The target is bacterial 6-carboxy-5,6,7,8-tetrahydropterin synthase: MKQKKTPLSSPPAAPPPAGQPRKVYVTRTIEFNAAHRLFNPKFSEEMNTRVYGKCANKYGHGHNYQLEITLGGTVDPETGYLFDLKELKKILEEEVTARFDHRHLNHDVPELEGLVPTTETLAVLIWDILEERIAAIDNREISLQAVKLHETGKNSVSYLGE

The starting binder is an 85-residue helical miniprotein: HHHHHSEEEIEALLQELEQLFEDFGDYAEWFLQDIEKLLEEREESDDDDEAEKIEKKIRRLIENFIKMLKEFLEDVAQVLKALAQ

The two are predicted to dock like this:
Amino acid sequence: MKQKKTPLSSPPAAPPPAGQPRKVYVTRTIEFNAAHRLFNPKFSEEMNTRVYGKCANKYGHGHNYQLEITLGGTVDPETGYLFDLKELKKILEEEVTARFDHRHLNHDVPELEGLVPTTETLAVLIWDILEERIAAIDNREISLQAVKLHETGKNSVSYLGE
Amino acid sequence: HHHHHSEEEIEALLQELEQLFEDFGDYAEWFLQDIEKLLEEREESDDDDEAEKIEKKIRRLIENFIKMLKEFLEDVAQVLKALAQ
Repeated sequence: MKQKKTPLSSPPAAPPPAGQPRKVYVTRTIEFNAAHRLFNPKFSEEMNTRVYGKCANKYGHGHNYQLEITLGGTVDPETGYLFDLKELKKILEEEVTARFDHRHLNHDVPELEGLVPTTETLAVLIWDILEERIAAIDNREISLQAVKLHETGKNSVSYLGE
Repeated sequence: HHHHHSEEEIEALLQELEQLFEDFGDYAEWFLQDIEKLLEEREESDDDDEAEKIEKKIRRLIENFIKMLKEFLEDVAQVLKALAQ
């Protein structure tokens, strides 16, 4: 789109066109590396070993997590984009990477205090953080649709906000 | 009367010590793999800003390792004190 250096300011936030714009879903993937220990202090030592096995290692162990974030919404008719990918990258760096990347999840992440940092817990927490951030941004009804967190190539969790 | 440990108590403390070393060894292996990745990324970086971000990650990773090493040493000392009693 050619933006004319014109007196035409951006129009005020007009209601959507009378027709229903098509919904699309876009996914961005990022990675972060973190160490964690799966241990519940309310369980006996025997129960922790039975439930978590080697993942209860006292000092923790690490994963390269792969995070897929899916947004849904309507395409901006002027740009042809659902959402600015540079801004999405910035949001993910500020809200996810800054909190988790190269951290020990049991020690360095206040939002996980008192929780067992399973992939499920992490996926739900990431949803809560991102939903709040994304809800603050845009009048085009863009919404978070899915968080999918891969702990390994074979193990992943999807959370859909339910 | 100062109580000496039974053979069973000594064996349990030595097994605990062995477990501490195995557990820290597992963590240290992850640290070494992760720091090696970061060092490779830094060498391949051709942007000063990107390189600085990688160096911050390396510093954080080392700080976490030092924290866990201190915790490990305290745990080992606790077992050794128990053996000495």

The site consists of target strand residues N33, A34, A35 and G62, with loop residues N57 to G60, D101 to H104, H107 and D108. The binder meets it with two helices. All structures and outcomes here are computed, not measured, with each mutation judged by how a model rates the predicted interface. Each trial mutates the parent, the best binder so far.

Trial 1 combines D23T, F24L, D34S and R60H. In the first helix, D23 hydrogen-bonds to target N57, D23 and F24 lie against target Y59, and D34 hydrogen-bonds to target N33 and H102. R60, in the second helix, sits near the like-charged target R103. The set is predicted to be tolerated, and the parent stays. H60 hydrogen-bonds to target R103 and D108, and L24 still reaches target Y59, but T23 and S34 lose their predecessors' hydrogen bonds. Gains and losses may cancel.

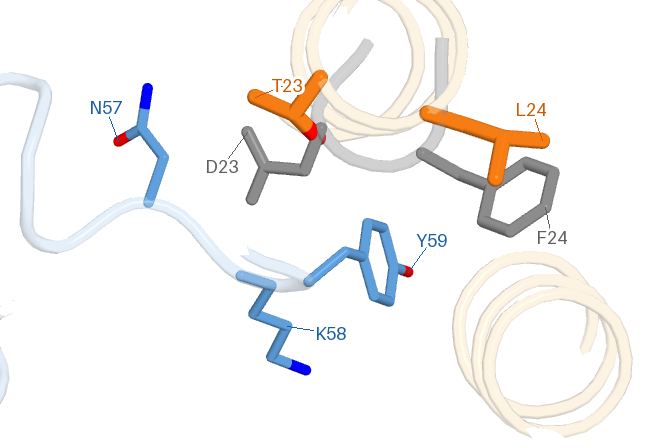
D23T and F24L beside target N57, K58 and Y59, with old side chains gray, new ones orange and target residues blue. Dashes in these pictures mark polar contacts in a single prediction; the text counts only contacts that most of the models share.

Trial 2 makes D34M alone, replacing the aspartate bonded to target N33 and H102. The modelled interface improves, and this design becomes the parent. M34 rests against both residues, while binder Y27 gains contact with target H104 and binder L61 with target H102. A long nonpolar side chain probably covers this patch better than aspartate, without the cost of stripping water from a charge.

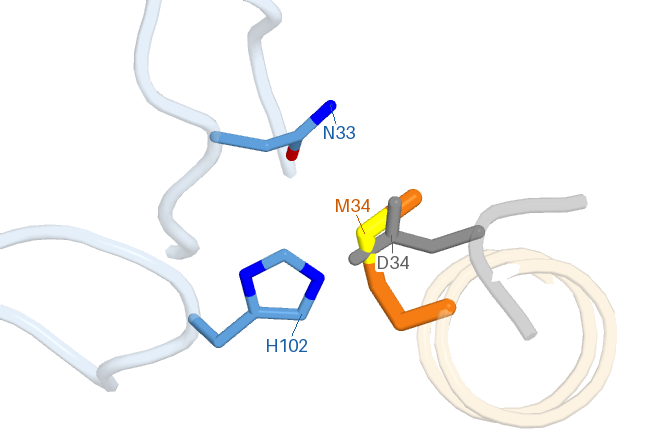
D34M with target N33 and H102.

Trial 3 introduces H1N, F21H and K67M. H1 and F21 have no lasting contact with the target, and K67, in the second helix, only grazes target H107. Computed binding holds level, so the parent is kept. M67 settles against that histidine, while N1 and H21 remain off the interface.

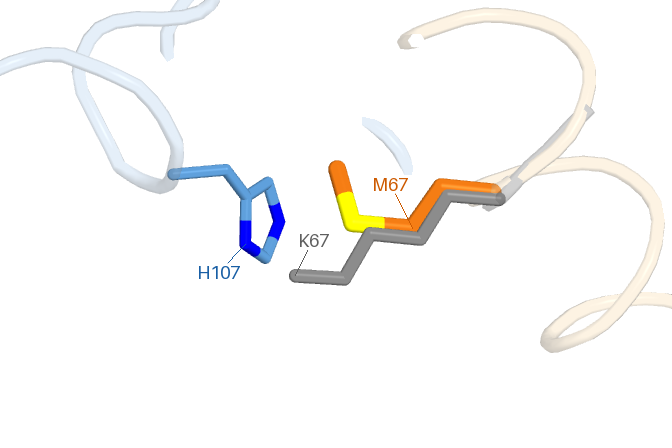
K67M with target H107.

Trial 4 isolates K67M, again replacing the lysine that grazes target H107. The mutation is predicted to be tolerated and is not carried forward. Methionine makes the same closer contact, which seems to be worth little at this edge of the site.

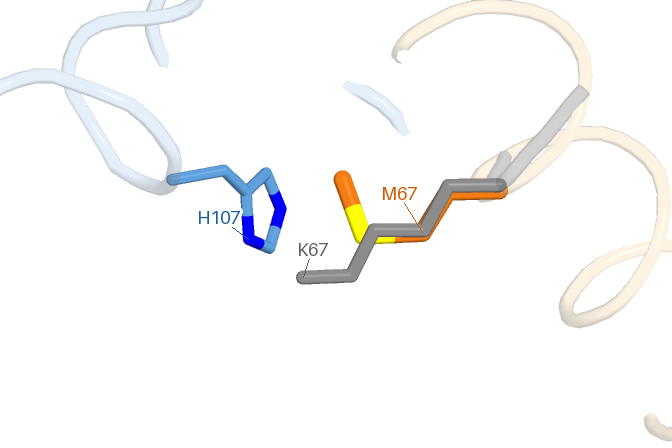
K67M, made alone, with target H107.

Trial 5 changes the second helix with K57R, R60L and M68Q. K57 forms a salt bridge with target D101, R60 forms one with target D108, and M68 nestles among target Y59, H104 and H107. The modelled interface deteriorates sharply, and the set is dropped. Both salt bridges vanish, and R57 lies near the positive target R103. Q68 hydrogen-bonds to the backbone of target Y59 but gives up the packing against the rings. Any of these changes could contribute.

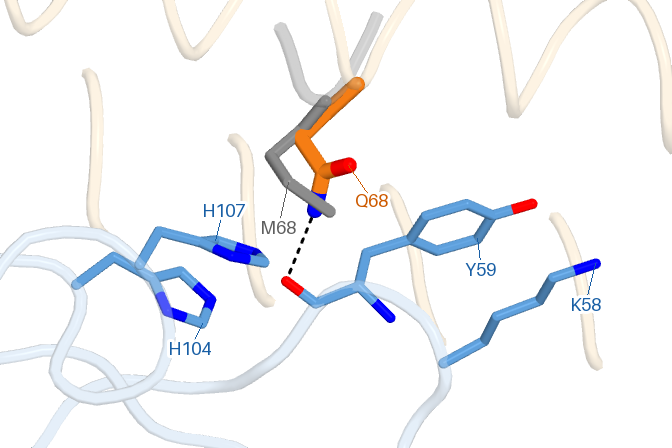
M68Q with target K58, Y59, H104 and H107.

Trial 6 brings together E29D, K37Q, L61M and M68I. E29 and K37 make no regular target contact, L61 touches target H102, and M68 sits among target Y59, H104 and H107. Computed binding goes up, and all four mutations enter the parent. M61 and I68 keep the same partners, Q37 brushes target H102, and D29 stays clear. Branched isoleucine may fit the rings more snugly than methionine, but the contacts change too little to explain the gain or assign it to one mutation.

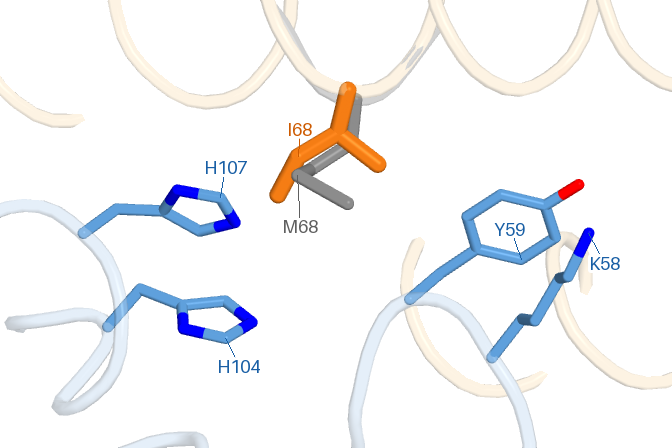
M68I with target K58, Y59, H104 and H107.

Trial 7 makes E36A, R60Q and N64T. E36 is off the interface, R60 lies against target R103 and D108, and N64 hydrogen-bonds to target D108. The combination is predicted to be advantageous and becomes the parent. Q60 hydrogen-bonds to target R103, replacing a pairing of like charges. T64 keeps the bond to target D108 and adds contact with target H107, as suits a side chain bearing both a hydroxyl and a methyl group. Either could help, though neither is separated from the other or from A36, which makes no contact.

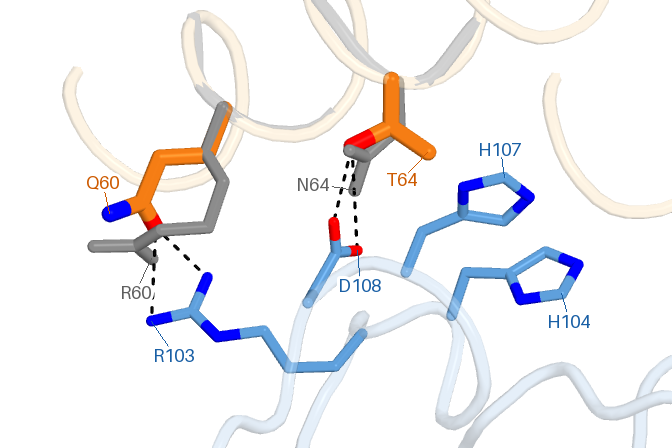
N64T and R60Q with target R103, H104, H107 and D108.

Trial 8 tests D23L, L38D, F72Y and D75E. D23 hydrogen-bonds to target N57 and the K58 backbone, and L38 touches target H102. F72 lies against target Y59, while D75 bonds to target K58 and Y59. The modelled interface is essentially unchanged, and the parent stands. L23 retains packing but loses the hydrogen bonds, whereas D38 gains one to target H102. Y72 and E75 preserve their predecessors' interactions, probably because they preserve the ring and the charge.

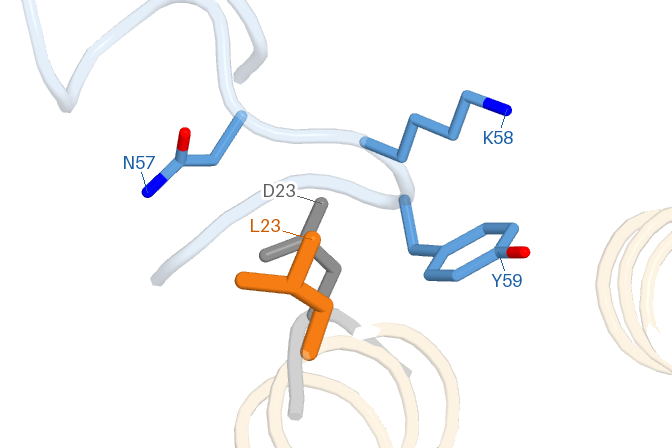
D23L with target N57, K58 and Y59.

Trial 9 makes E11I, at a first-helix position away from the target. Computed binding stays about the same, and the mutation is not kept. I11 makes no contact either. The hydrogen bond from binder Q60 to target R103 disappears in this model, suggesting that it is not essential.

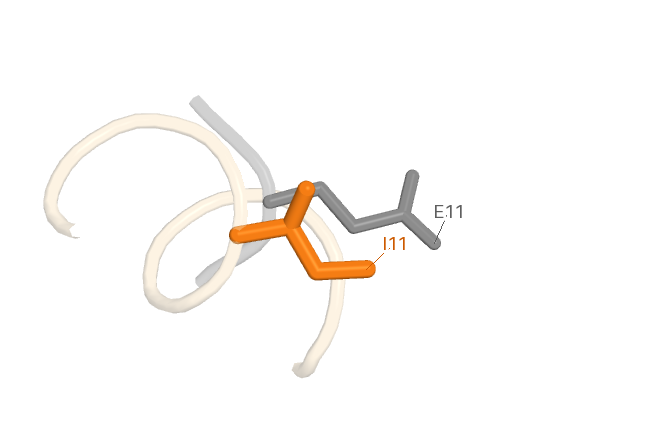
E11I, with no target residue near enough to draw.

Trial 10 combines L20I, Y27D, W30Y and F72M. L20, Y27 and F72 all surround target Y59, and Y27 also meets target H104. W30 hydrogen-bonds to target N33 and covers target A34, A35, G62 and H102. These mutations are predicted to be severely damaging and are discarded. The binder can no longer be placed reliably, so its new contacts are unknown. Removing two rings from around target Y59, adding a charge there and shrinking the tryptophan plausibly undermine the central packing.

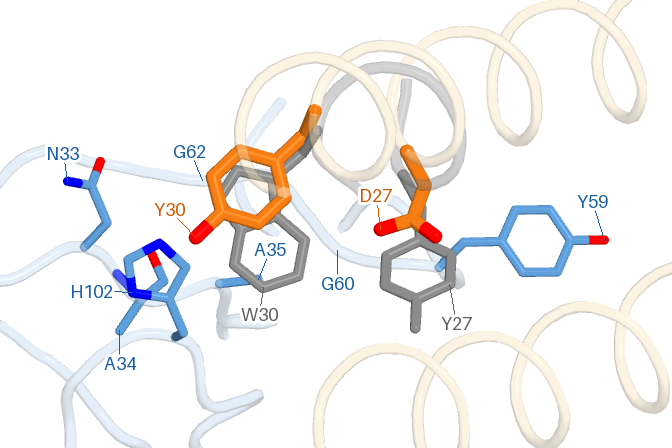
W30Y and Y27D with target N33, A34, A35, Y59, G60, G62 and H102.

Trial 11 makes I66T in the second helix, where the isoleucine does not engage the target. The change is predicted to be tolerated, leaving the parent in place. T66 also stays out of contact, which probably explains the lack of effect.

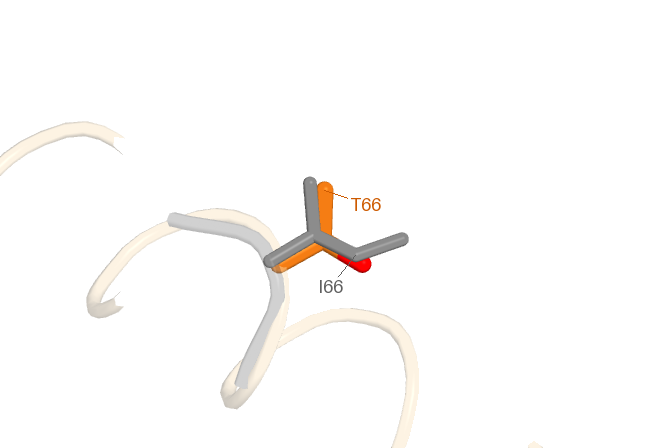
I66T, with no target residue within drawing range.

Trial 12 introduces E16K, Y27F, M61R and I68Q. E16 is outside the interface, Y27 touches target Y59 and H104, M61 touches target H102, and I68 meets target Y59, H104 and H107. Computed binding goes down steeply, and the parent is retained. No dependable arrangement of the complex emerges. Arginine and glutamine probably suit these ring-facing positions poorly. Glutamine at binder position 68 also featured in the large loss of trial 5, though never alone.

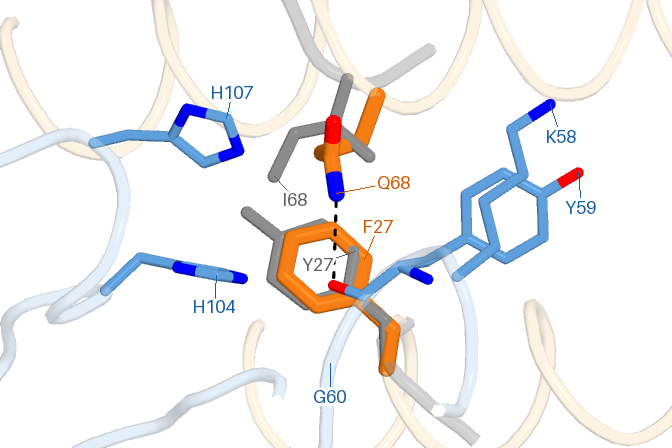
I68Q and Y27F with target K58, Y59, G60, H104 and H107.

Trial 13 makes H5P and D46G in binder loops and I10K in the first helix. None of the original residues holds a contact with the target. The modelled interface neither improves nor deteriorates appreciably, and the parent remains. The replacements are likewise off the interface, and loops often accommodate proline and glycine more readily than helices do.

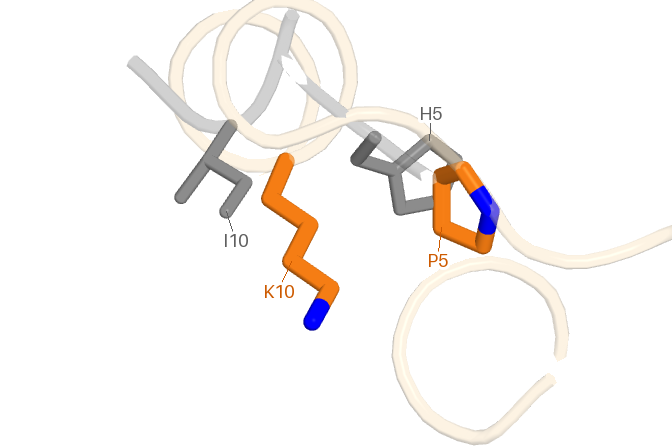
H5P and I10K, with no target residue close enough to show.

Trial 14 tests L20K, D23P, T64F and F72L. L20 and F72 flank target Y59, D23 bonds to target N57 and K58, and T64 contacts target H107 and D108. The set is predicted to be highly damaging and is dropped. The binder's position becomes too uncertain to read contacts from. Proline may distort the first helix, lysine brings charge to a nonpolar contact, and phenylalanine cannot replace the hydrogen bond of threonine. Their individual effects are unresolved.

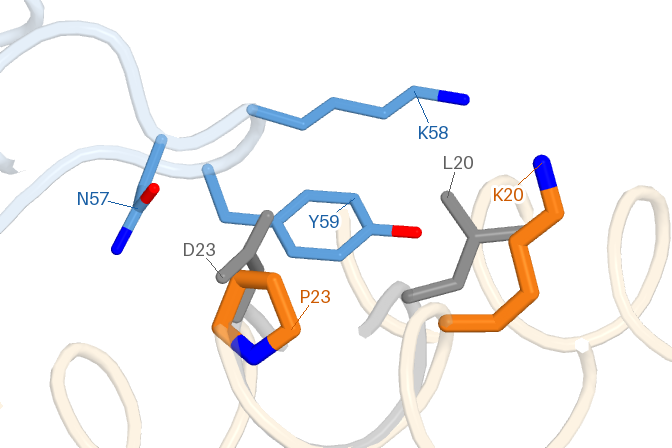
D23P and L20K with target N57, K58 and Y59.

Trial 15 combines L38M, K67R and F72P. L38 rests on target H102, K67 now has no stable partner, and F72 lies against target Y59. The modelled interface deteriorates greatly, so the parent is kept. M38 and P72 retain their partners, and R67 gains a salt bridge with target D108. However, binder L20 loses target Y59, D23 loses its bond to the target K58 backbone, and T64 loses target H107. Proline within the second helix is the likeliest cause, since it breaks backbone hydrogen bonding and could shift neighbouring contacts.

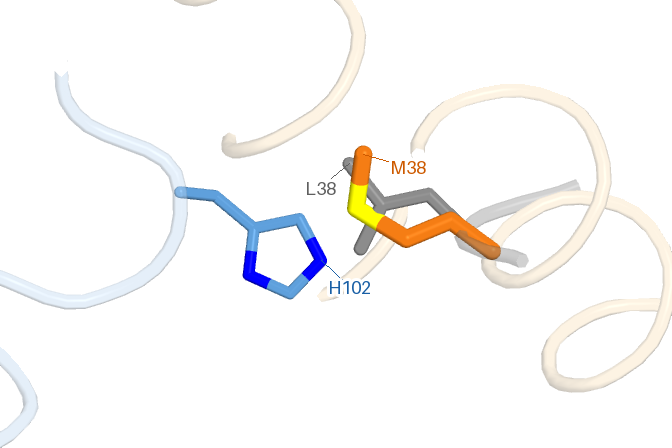
L38M with target H102.

The best design is that of trial 7, carrying E29D, D34M, E36A, K37Q, R60Q, L61M, N64T and M68I. Its computed binding is far above that of the starting binder, and its interface is confidently predicted.

Its sequence is: HHHHHSEEEIEALLQELEQLFEDFGDYADWFLQMIAQLLEEREESDDDDEAEKIEKKIRQMIETFIKILKEFLEDVAQVLKALAQ

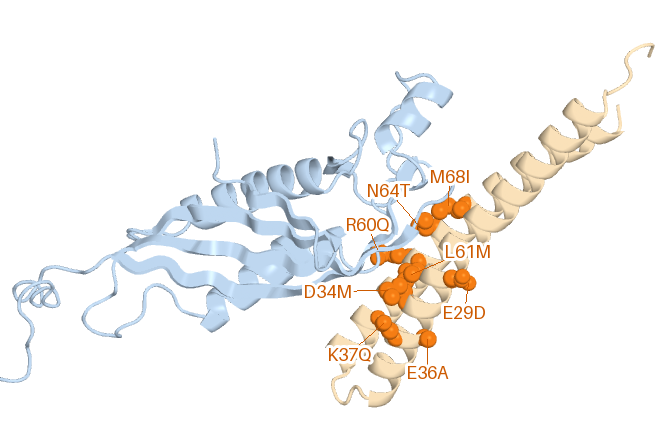
The final complex, with the target pale blue, the binder pale orange and side chains that differ from the start as orange spheres.

The predictions favor a binder that surrounds target Y59 with nonpolar and aromatic side chains, here L20, F24, Y27, I68 and F72, with Y27 and I68 also reaching target H104. They favor keeping the broad ring of binder W30 over target A34, A35 and G62, and covering target H102 with the nonpolar M34 and M61. Of these, only M34 shows its benefit in isolation.

Around this core, the preferred design pairs binder K57 with target D101 and an acid at binder position 75 with target K58. Neutral polar Q60 and T64 face target R103 and D108. Binder positions 23, 38 and 67 appear more permissive. The changes to avoid, judging from combined mutations, are proline in the contacting helices, charged or polar replacements at binder positions 20, 27, 61 and 68, and loss of the aromatic rings around target Y59.